Researcher: What surface does this antibody Fv cover on its target, 2-C-methyl-D-erythritol 4-phosphate cytidylyltransferase (IspD) from Wigglesworthia glossinidia brevipalpis?

The target sequence is: MINHPEIIVIFPAAGIGKRMGYKYPKQYIKIKNKTILEHSISLFIDKIYVKKILIAINKKDYWFNKLSILKNKKINIVIGGKSRTESVISALKFVSKVDWVLVHDAVRPCLHKNDLNKLLKVINISPFGAILAAPIYDTVKKSYGNFISHTIKRNKLWRALTPQLFNLKILINCLKIITSKGEIITDESSALEKCGYKLNLVHGRSDNIKITYPEDLNFANFFINNIKE

The starting Fv is: VH: QVQLVQSGAEVKKPGSSVKVSCKASGGTFSEIAMHWVRQAPGQGLEWIGYIIPLFGIAMYNQKFKDKATITADESTNTAYMELSSLRSEDTAVYYCARQSYRGVEYLFDYWGQGTLVTVSS VL: DIQMTQSPSTLSASVGDRVTITCSASSSIMNMHWYQQKPGKAPKLLIYAASSLESGVPARFSGSGSGTEFTLTISSLQPDDFATYYCQQHNSMPYTFGQGTKVEVK

Co-folded model of the target and the binder:
């Protein structure tokens, strides 16, 4: 029986977050009595079209088991790898009976539901997938050591955000190809690009921030108040 | 608060069609399953199907697959159910109901007031 | 399809009575709910997940059971409780309701 799309969401969460300077992984820092990880997951939990949520954690993760979100039957953990790519591949081994996957950063707690809905509408028009992205407003410079090499023309340049939406079979095949060549990627969409697939850009909000530095916690605290209605 | 307001009662002749509306307010619409349930006079409740407006794809009870067509309009937050080739046994009150998630359970927390469809020659 | 069978179909009771309604499923279910319906009104969620009381529902209502056998109890019937009660499984499509139990004045 052909039904509405069913989706599995993957959260690569095996990183240790050294840039934040904390003693423990940054996804477990709390804002308003919930961890950043829990905030990043919360939009997906109650969606009928979300079949399963796979969270790839570090094998030395001592914090995940304390989260109340574990009680939700949609939540499953897998052991991630040394890289984001390895963590996503580990999670994909447990994905079946769906055509589409979302990959979302464990430290993007400020996603708006309207952005997620816009991204998911791409299922109706693309066999491949899409990413959320926001325009670049600042002048972009390429460096040469500690010097400016040149200005990169910023029209048509975008910041890649998550979630990123992918055809399951295509994502699996592309990730196998790039890892067999030893290539390093920073997001999953680049794997499809390198394999020649055309992904849609979906204009997302600039406040869908990735918590990277300590000052981002203040921004996240503010933005979370604006979306948790 | 969440409200579901349905279109008014209809009297129809056999063989015709009817389109019942259900307008949602006070909550989210696009990602929430909207269900349709009927109740024939003096009878119990019978599930017809649902739609997730975001995807525009409806699911049906097999009994109603050739009778009902469920659609949604995100711009007006309105779900529709069209009943075709009406017969006297299609006379019923038709409800829309919103699906909600409580812990790990799905349920119907809000219902429209119902639309009486009467089919008589 | 999962059939839901309620007993009794009709129950005559007086204010103050303890009322018990049972619901049997044709196979084991976990996602079971009770609704109350008054004449001319839409059904109203009463109890979800077999035993959890919906917000705003009086404490005289309770639910119990698991697997295939479920019970709705009204500890001391009030005038507002004369209505028809439906059990419903939301476990698998097609979602099905019991045939209803009408609680009427004796």
């Amino acid at each position: 029986m052909i039904n509405h799309p069913e989706i599995i969401v993957i959260f690569p969460a095996a990183g240790i977050g050294k840039r934040m300077g904390y003693k423990y992984p940054k996804q477990y820092i709390k804002i308003k009595n919930k961890t950043i990880l829990e905030h990043s997951i919360s939009l997906f939990i109650d969606k009928i079209y979300v079949k399963k949520i796979l969270i790839a954690i570090n094998k030395k993760d001592y914090w995940f088991n304390k989260l109340s979100i574990l009680k939700n039957k949609k939540i499953n953990i897998v052991i991630g790898g040394k890289s984001r790519t390895e963590s996503v591949i580990s999670a994909l081994k447990f994905v079946s009976k769906v055509d589409w996957v979302l990959v979302h950063d464990a430290v993007r707690p400020c996603l708006h539901k309207n952005d997620l809905n816009k991204l998911l509408k791409v299922i109706n028009i693309s066999p491949f997938g899409a990413i959320l992205a926001a325009p670049i407003y600042d002048t972009v410079k390429k460096s040469y050591g500690n010097f400016i090499s040149h200005t990169i023309k910023r029209n048509k340049l975008w910041r890649a955000l998550t979630p990123q939406l992918f055809n399951l079979k295509i994502l699996i095949n592309c990730l196998k190809i790039i890892t067999s060549k030893g290539e390093i990627i920073t997001d999953e969409s680049s794997a499809l690009e390198k394999c020649g697939y055309k992904l849609n850009l979906v204009h997302g909000r600039s406040d869908n921030i990735k918590i990277t530095y300590p000052e981002d916690l203040n921004f996240a605290n503010f933005f979370i108040n604006n979306i948790k209605e | 608060q969440v409200q579901l307001v349905q279109s008014g009662a209809e009297v129809k002749k056999p063989g015709s069609s009817v389109k019942v509306s259900c307008k949602a307010s006070g909550g989210t619409f696009s990602e929430i399953a909207m269900h349709w349930v009927r109740q024939a006079p003096g009878q119990g409740l019978e599930w017809i199907g649902y739609i997730i407006p975001l995807f525009g794809i409806a699911m049906y009870n097999q009994k109603f697959k050739d009778k009902a067509t469920i659609t949604a309009d995100e711009s007006t937050n309105t779900a529709y159910m069209e009943l075709s080739s009406l017969r006297s046994e299609d006379t019923a009150v038709y409800y829309c109901a919103r699906q909600s998630y409580r812990g790990v359970e799905y349920l119907f927390d809000y219902w429209g007031q119902g639309t009486l469809v009467t089919v008589s020659s | 399809d999962i059939q839901m069978t309620q007993s009794p179909s009709t129950l005559s009771a007086s204010v103050g009575d303890r009322v018990t309604i049972t619901c049997s499923a044709s196979s084991s279910i976990m996602n079971m709910h009770w609704y109350q319906q008054k004449p001319g009104k839409a059904p109203k969620l009463l109890i979800y997940a077999a035993s959890s009381l919906e917000s705003g529902v009086p404490a005289r209502f309770s639910g119990s059971g698991s697997g295939t056998e479920f019970t709705l109890t009204i500890s001391s019937l009030q005038p507002d409780d004369f209505a028809t009660y439906y059990c419903q499984q939301h476990n698998s499509m097609p979602y099905t309701f019991g045939q209803g139990t009408k609680v009427e004045v004796k």

Modeller: It covers the target's N-terminus, the stretch from I45 to Y49, a loop around N72 and a helical face from K113 to K121. Structures and effects on binding alike are computed predictions, not measurements. H: and L: mark the binder's heavy and light chains, and target residues have no prefix. Numbering runs sequentially along each chain.

Researcher: How does H:T28D + H:I57S compare with the start?

Modeller: Predicted binding is about the same. In CDR-H1, aspartate adds a salt bridge to threonine's contact with K113. In CDR-H2, isoleucine rests against N3 and H4, whereas serine gives up H4 and hydrogen-bonds to the N3 backbone. Gains and losses may cancel. The start remains the running best.

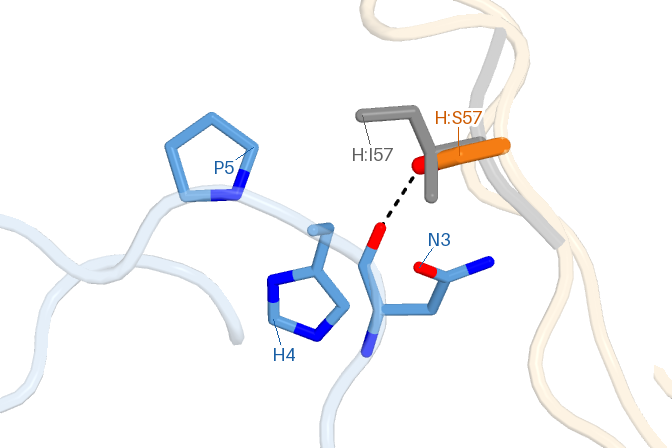
H:I57S beside N3, H4 and P5, with the old side chain gray, the new one orange and target residues blue. The close-ups each come from a single predicted structure, whose polar contacts are dashed; only those that persist from model to model count as bonds in the text.

Researcher: What about H:E31S + H:I52K?

Modeller: It underperforms badly in silico and is dropped. Beforehand, H:E31 touches K47, forms a salt bridge with K113 and hydrogen-bonds to N117, while H:I52 in CDR-H2 lies against H4 and I48. Losing those polar links or burying a lysine could hurt, but the new complex is too uncertain to tell.

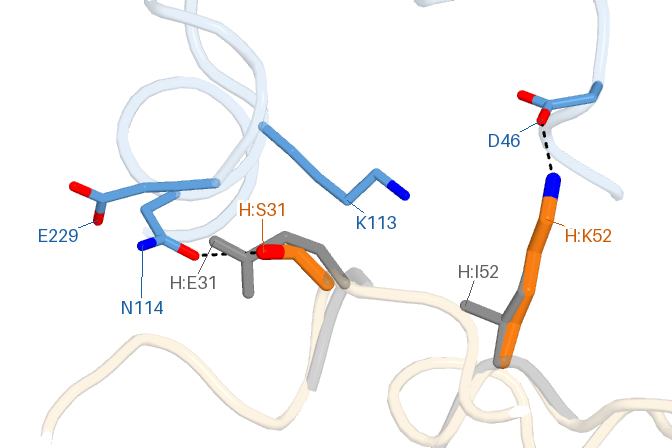
H:E31S + H:I52K near D46, K113, N114 and E229, with the old binder laid onto the new pose.

Researcher: And H:E31S + H:M59Q?

Modeller: Predicted affinity rises, making this the running best. Serine keeps only the K47 contact, while H:T28 now hydrogen-bonds to K113. In CDR-H2, methionine merely leans on M1 and N3, whereas glutamine hydrogen-bonds to both backbones and touches I2. Its amide plausibly suits the exposed peptide groups of a chain end.

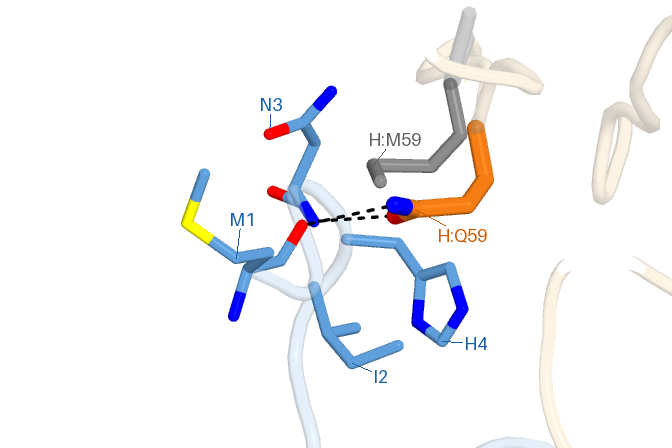
H:M59Q beside M1, I2, N3 and H4.

Researcher: From there, what does H:Q59E do?

Modeller: Predicted binding is far weaker, with no reliable placement of the binder. Glutamate has nearly glutamine's shape, but it is charged and cannot donate a hydrogen bond, which may undo the links to the M1 and N3 backbones. Glutamine stays.

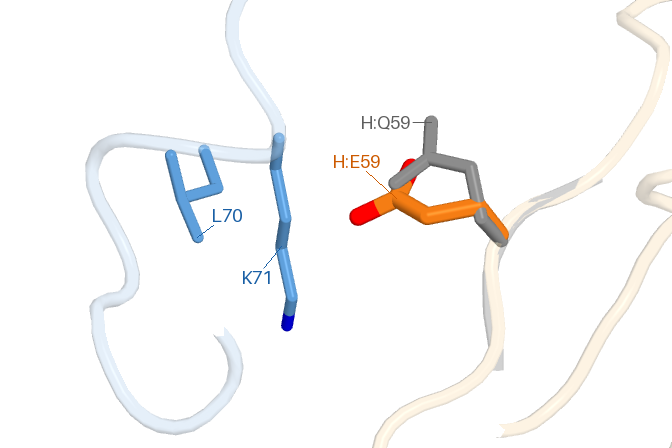
H:Q59E near L70 and K71, with the old binder superimposed on the new pose.

Researcher: How does H:Y101T fare?

Modeller: It comes out far behind in the prediction, so tyrosine stays. This CDR-H3 residue lies against I45 and D46 and hydrogen-bonds to N72. Threonine is probably too short to span both stretches, though its own contacts cannot be assigned.

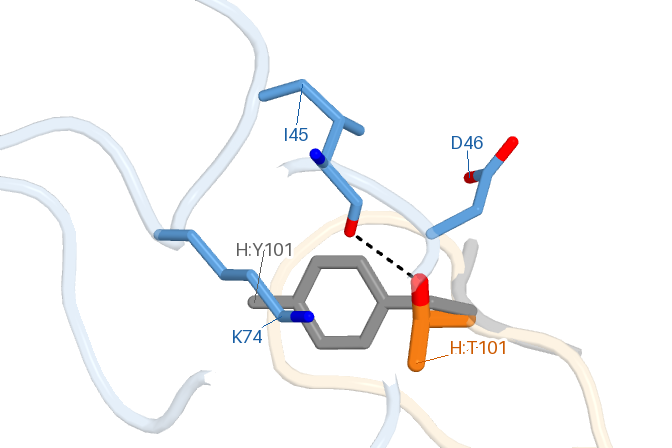
H:Y101T near I45, D46 and K74, with the old binder overlaid on the new pose.

Researcher: What happens with H:Q59M?

Modeller: Predicted affinity falls sharply, and the pose becomes uncertain. Methionine cannot reproduce glutamine's hydrogen bonds to the target backbone, which may be essential once H:E31 is gone. Glutamine is retained. This design is also simply the start with H:E31S, so the earlier loss cannot be pinned on H:I52K.

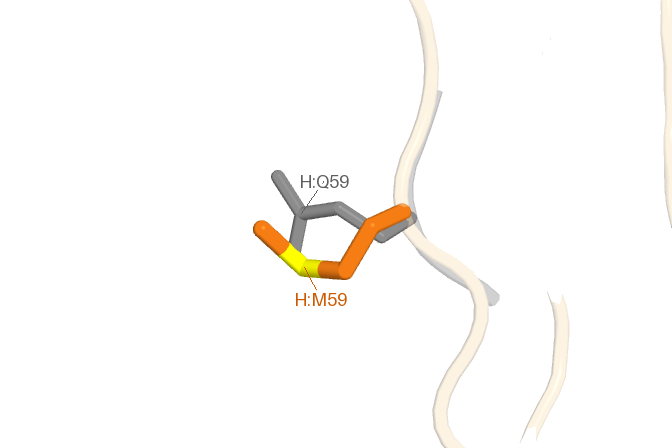
H:Q59M, with the old binder laid onto the new pose and no target residue close enough to draw.

Researcher: And H:Q59D?

Modeller: It underperforms by a wide margin in silico, with no dependable pose. Aspartate shares glutamate's charge and lack of a donor, and has less reach. Of the residues tried here, only glutamine can donate a side-chain hydrogen bond, a likely reason it keeps its place.

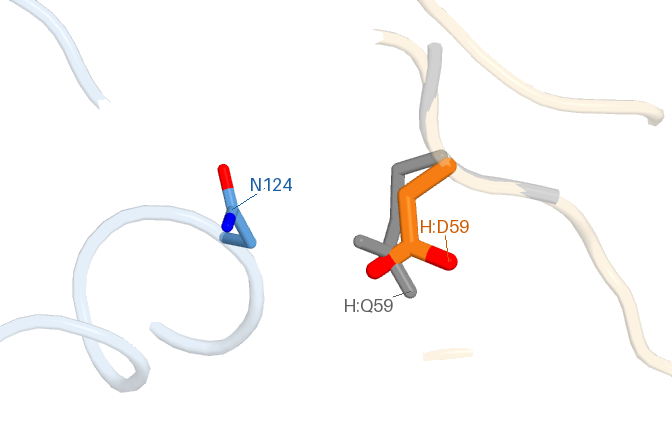
H:Q59D near N124, with the old binder superimposed on the new pose.

Researcher: What comes of H:I32Y + H:V104S?

Modeller: Predicted binding is far stronger, and both edits enter the running best. Neither old residue touches the target consistently. In CDR-H1, tyrosine reaches D46 and K47 and hydrogen-bonds to D46. In CDR-H3, serine meets K73 and hydrogen-bonds to its backbone, while nearby H:Y101 gains contact with K74. Hydroxyl groups seem to suit these polar loops better than hydrocarbon, but neither edit can take the credit alone.

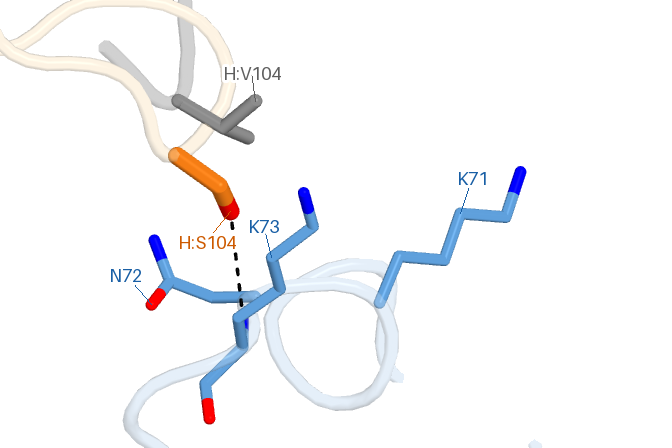
H:V104S beside K71, N72 and K73.

Researcher: On the light chain, what does L:M30G do?

Modeller: It comes out level in the prediction and is not kept. Neither methionine nor glycine at this CDR-L1 position engages the target steadily. Elsewhere, H:Q59 and L:M93 lose touch with I2, and H:Y101 fits less closely against N72, without evident cost.

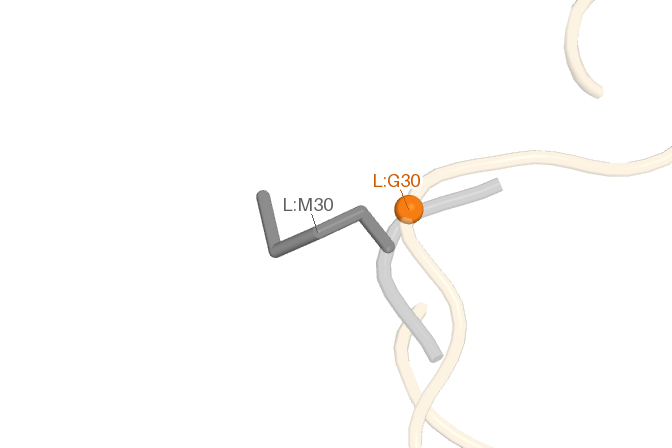
L:M30G, with no target residue close enough to draw.

Researcher: And L:M30P?

Modeller: Predicted affinity holds steady, so methionine stays. Proline only grazes K73, and its restricted backbone appears to be tolerated here.

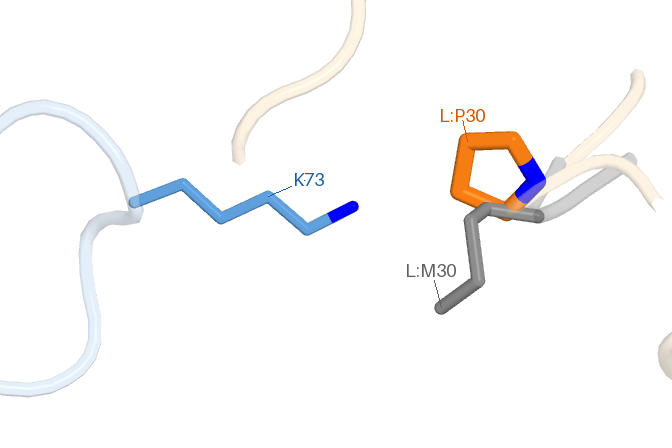
L:M30P beside K73.

Researcher: What about L:M30S?

Modeller: Predicted binding is essentially unchanged, and the running best stands. Serine brushes K73, while contacts of H:I52 with Y49 and H:Q59 with N3 loosen, and H:Y106 loses a hydrogen bond to the K47 backbone. Such different residues performing alike suggests that L:M30 is peripheral.

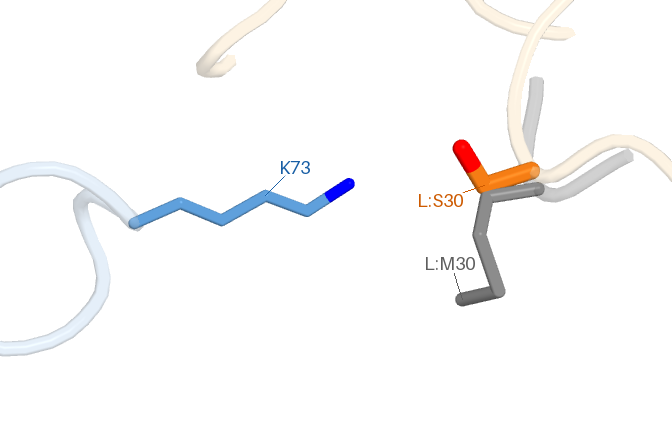
L:M30S beside K73.

Researcher: How does H:T28D do as a single edit?

Modeller: It outperforms the running best in silico and is carried forward. Aspartate stays against K113 but loses threonine's hydrogen bond, while H:Y32 gains one to K47. A negative charge may suit these neighbouring lysines, but no salt bridge appears, so the contacts explain the gain only partly. Its earlier neutral showing involves both H:I57S and a different background.

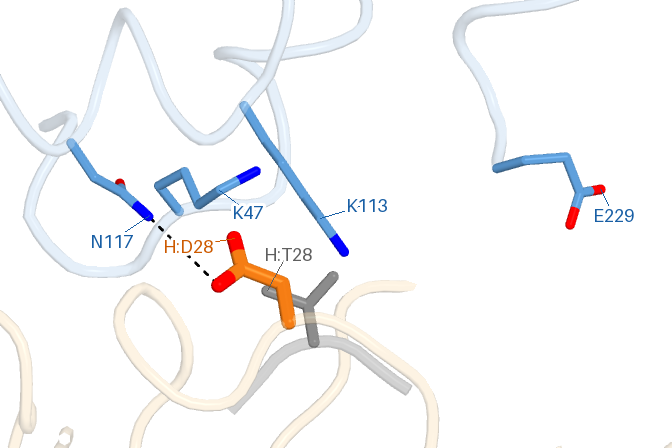
H:T28D with K47, K113, N117 and E229.

Researcher: What does H:I52N + H:I57W give?

Modeller: Predicted affinity falls steeply, and both CDR-H2 isoleucines stay. H:I52 nestles against H4, I48 and Y49, and H:I57 against N3 and H4. Asparagine may sacrifice hydrophobic contact, and tryptophan may crowd the target's N-terminus. The new pose is unreliable, and the two effects cannot be separated.

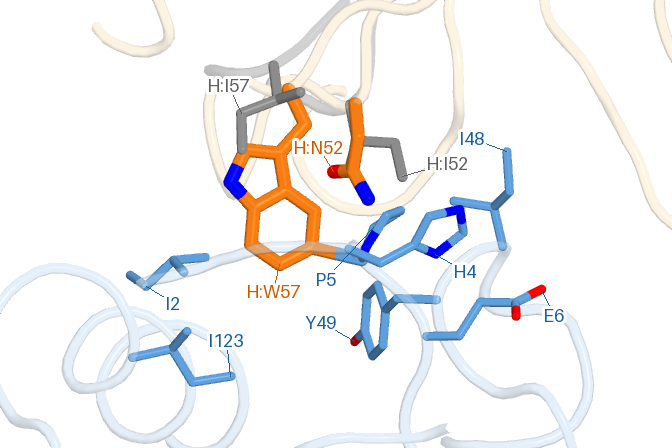
H:I52N + H:I57W among I2, H4, P5, I48 and Y49.

Researcher: And H:S31Y + H:Y32E?

Modeller: This design comes out far behind in the prediction and is set aside. H:Y31 extends serine's K47 contact to Y49 and K113, but H:E32 loses tyrosine's hold on D46 and K47, perhaps repelled by D46. Elsewhere, H:D28 gains a salt bridge with K113, H:F55 shifts from L120 to I123, and N72 trades its close fit against H:Y101 for a hydrogen bond with the H:G103 backbone. Either edit could be responsible, and the added contacts evidently do not compensate.

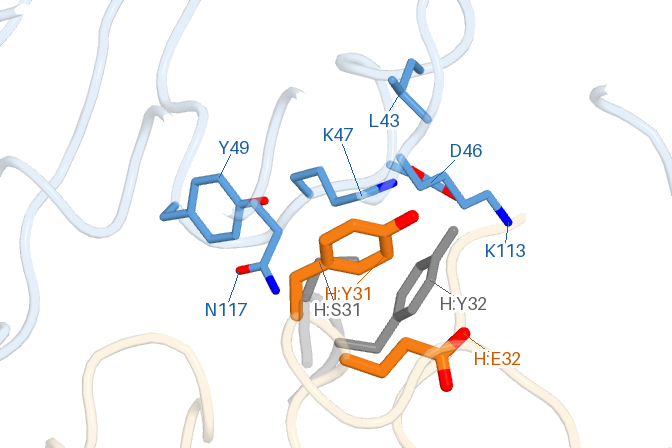
H:S31Y + H:Y32E among D46, K47, Y49 and K113.

Researcher: Which design is best overall?

Modeller: The one carrying H:T28D + H:E31S + H:I32Y + H:M59Q + H:V104S. Its predicted binding is far stronger than the start's, and its interface is modelled with confidence.

Its sequence is: VH: QVQLVQSGAEVKKPGSSVKVSCKASGGDFSSYAMHWVRQAPGQGLEWIGYIIPLFGIAQYNQKFKDKATITADESTNTAYMELSSLRSEDTAVYYCARQSYRGSEYLFDYWGQGTLVTVSS VL: DIQMTQSPSTLSASVGDRVTITCSASSSIMNMHWYQQKPGKAPKLLIYAASSLESGVPARFSGSGSGTEFTLTISSLQPDDFATYYCQQHNSMPYTFGQGTKVEVK

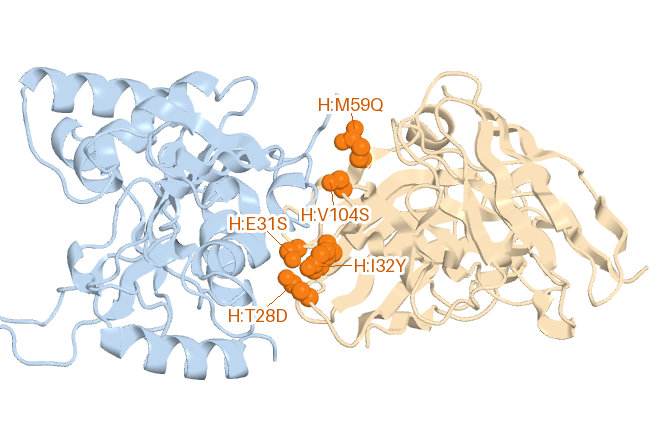
The final complex, with the target pale blue, the binder pale orange and side chains that differ from the start as orange spheres.

Researcher: What does this target want from a binder?

Modeller: The predictions favor a heavy-chain interface with a hydrophobic centre and hydrogen bonds around it. H:Y50, H:I52, H:L54, H:F55 and H:I57 cover H4, P5, I48, Y49 and L120. The N-terminal backbone favors the neutral amide of H:Q59, and the region around D46 favors long aromatic side chains with hydroxyls, H:Y32 and H:Y101. Small polar residues, H:S31 and H:S104, meet K47 and K73, though both are judged only in combination with other edits. Acidic H:D28 is favored beside K113. H:E74 and H:E105 pair with K121 and K73, and H:Y106 hydrogen-bonds to K74, but no edit tests those three.

The predictions argue against replacing H:Q59 with an acid or methionine, shortening H:Y101 to threonine, and the pairs H:I52N + H:I57W and H:S31Y + H:Y32E. The edits tried at L:M30 make little predicted difference.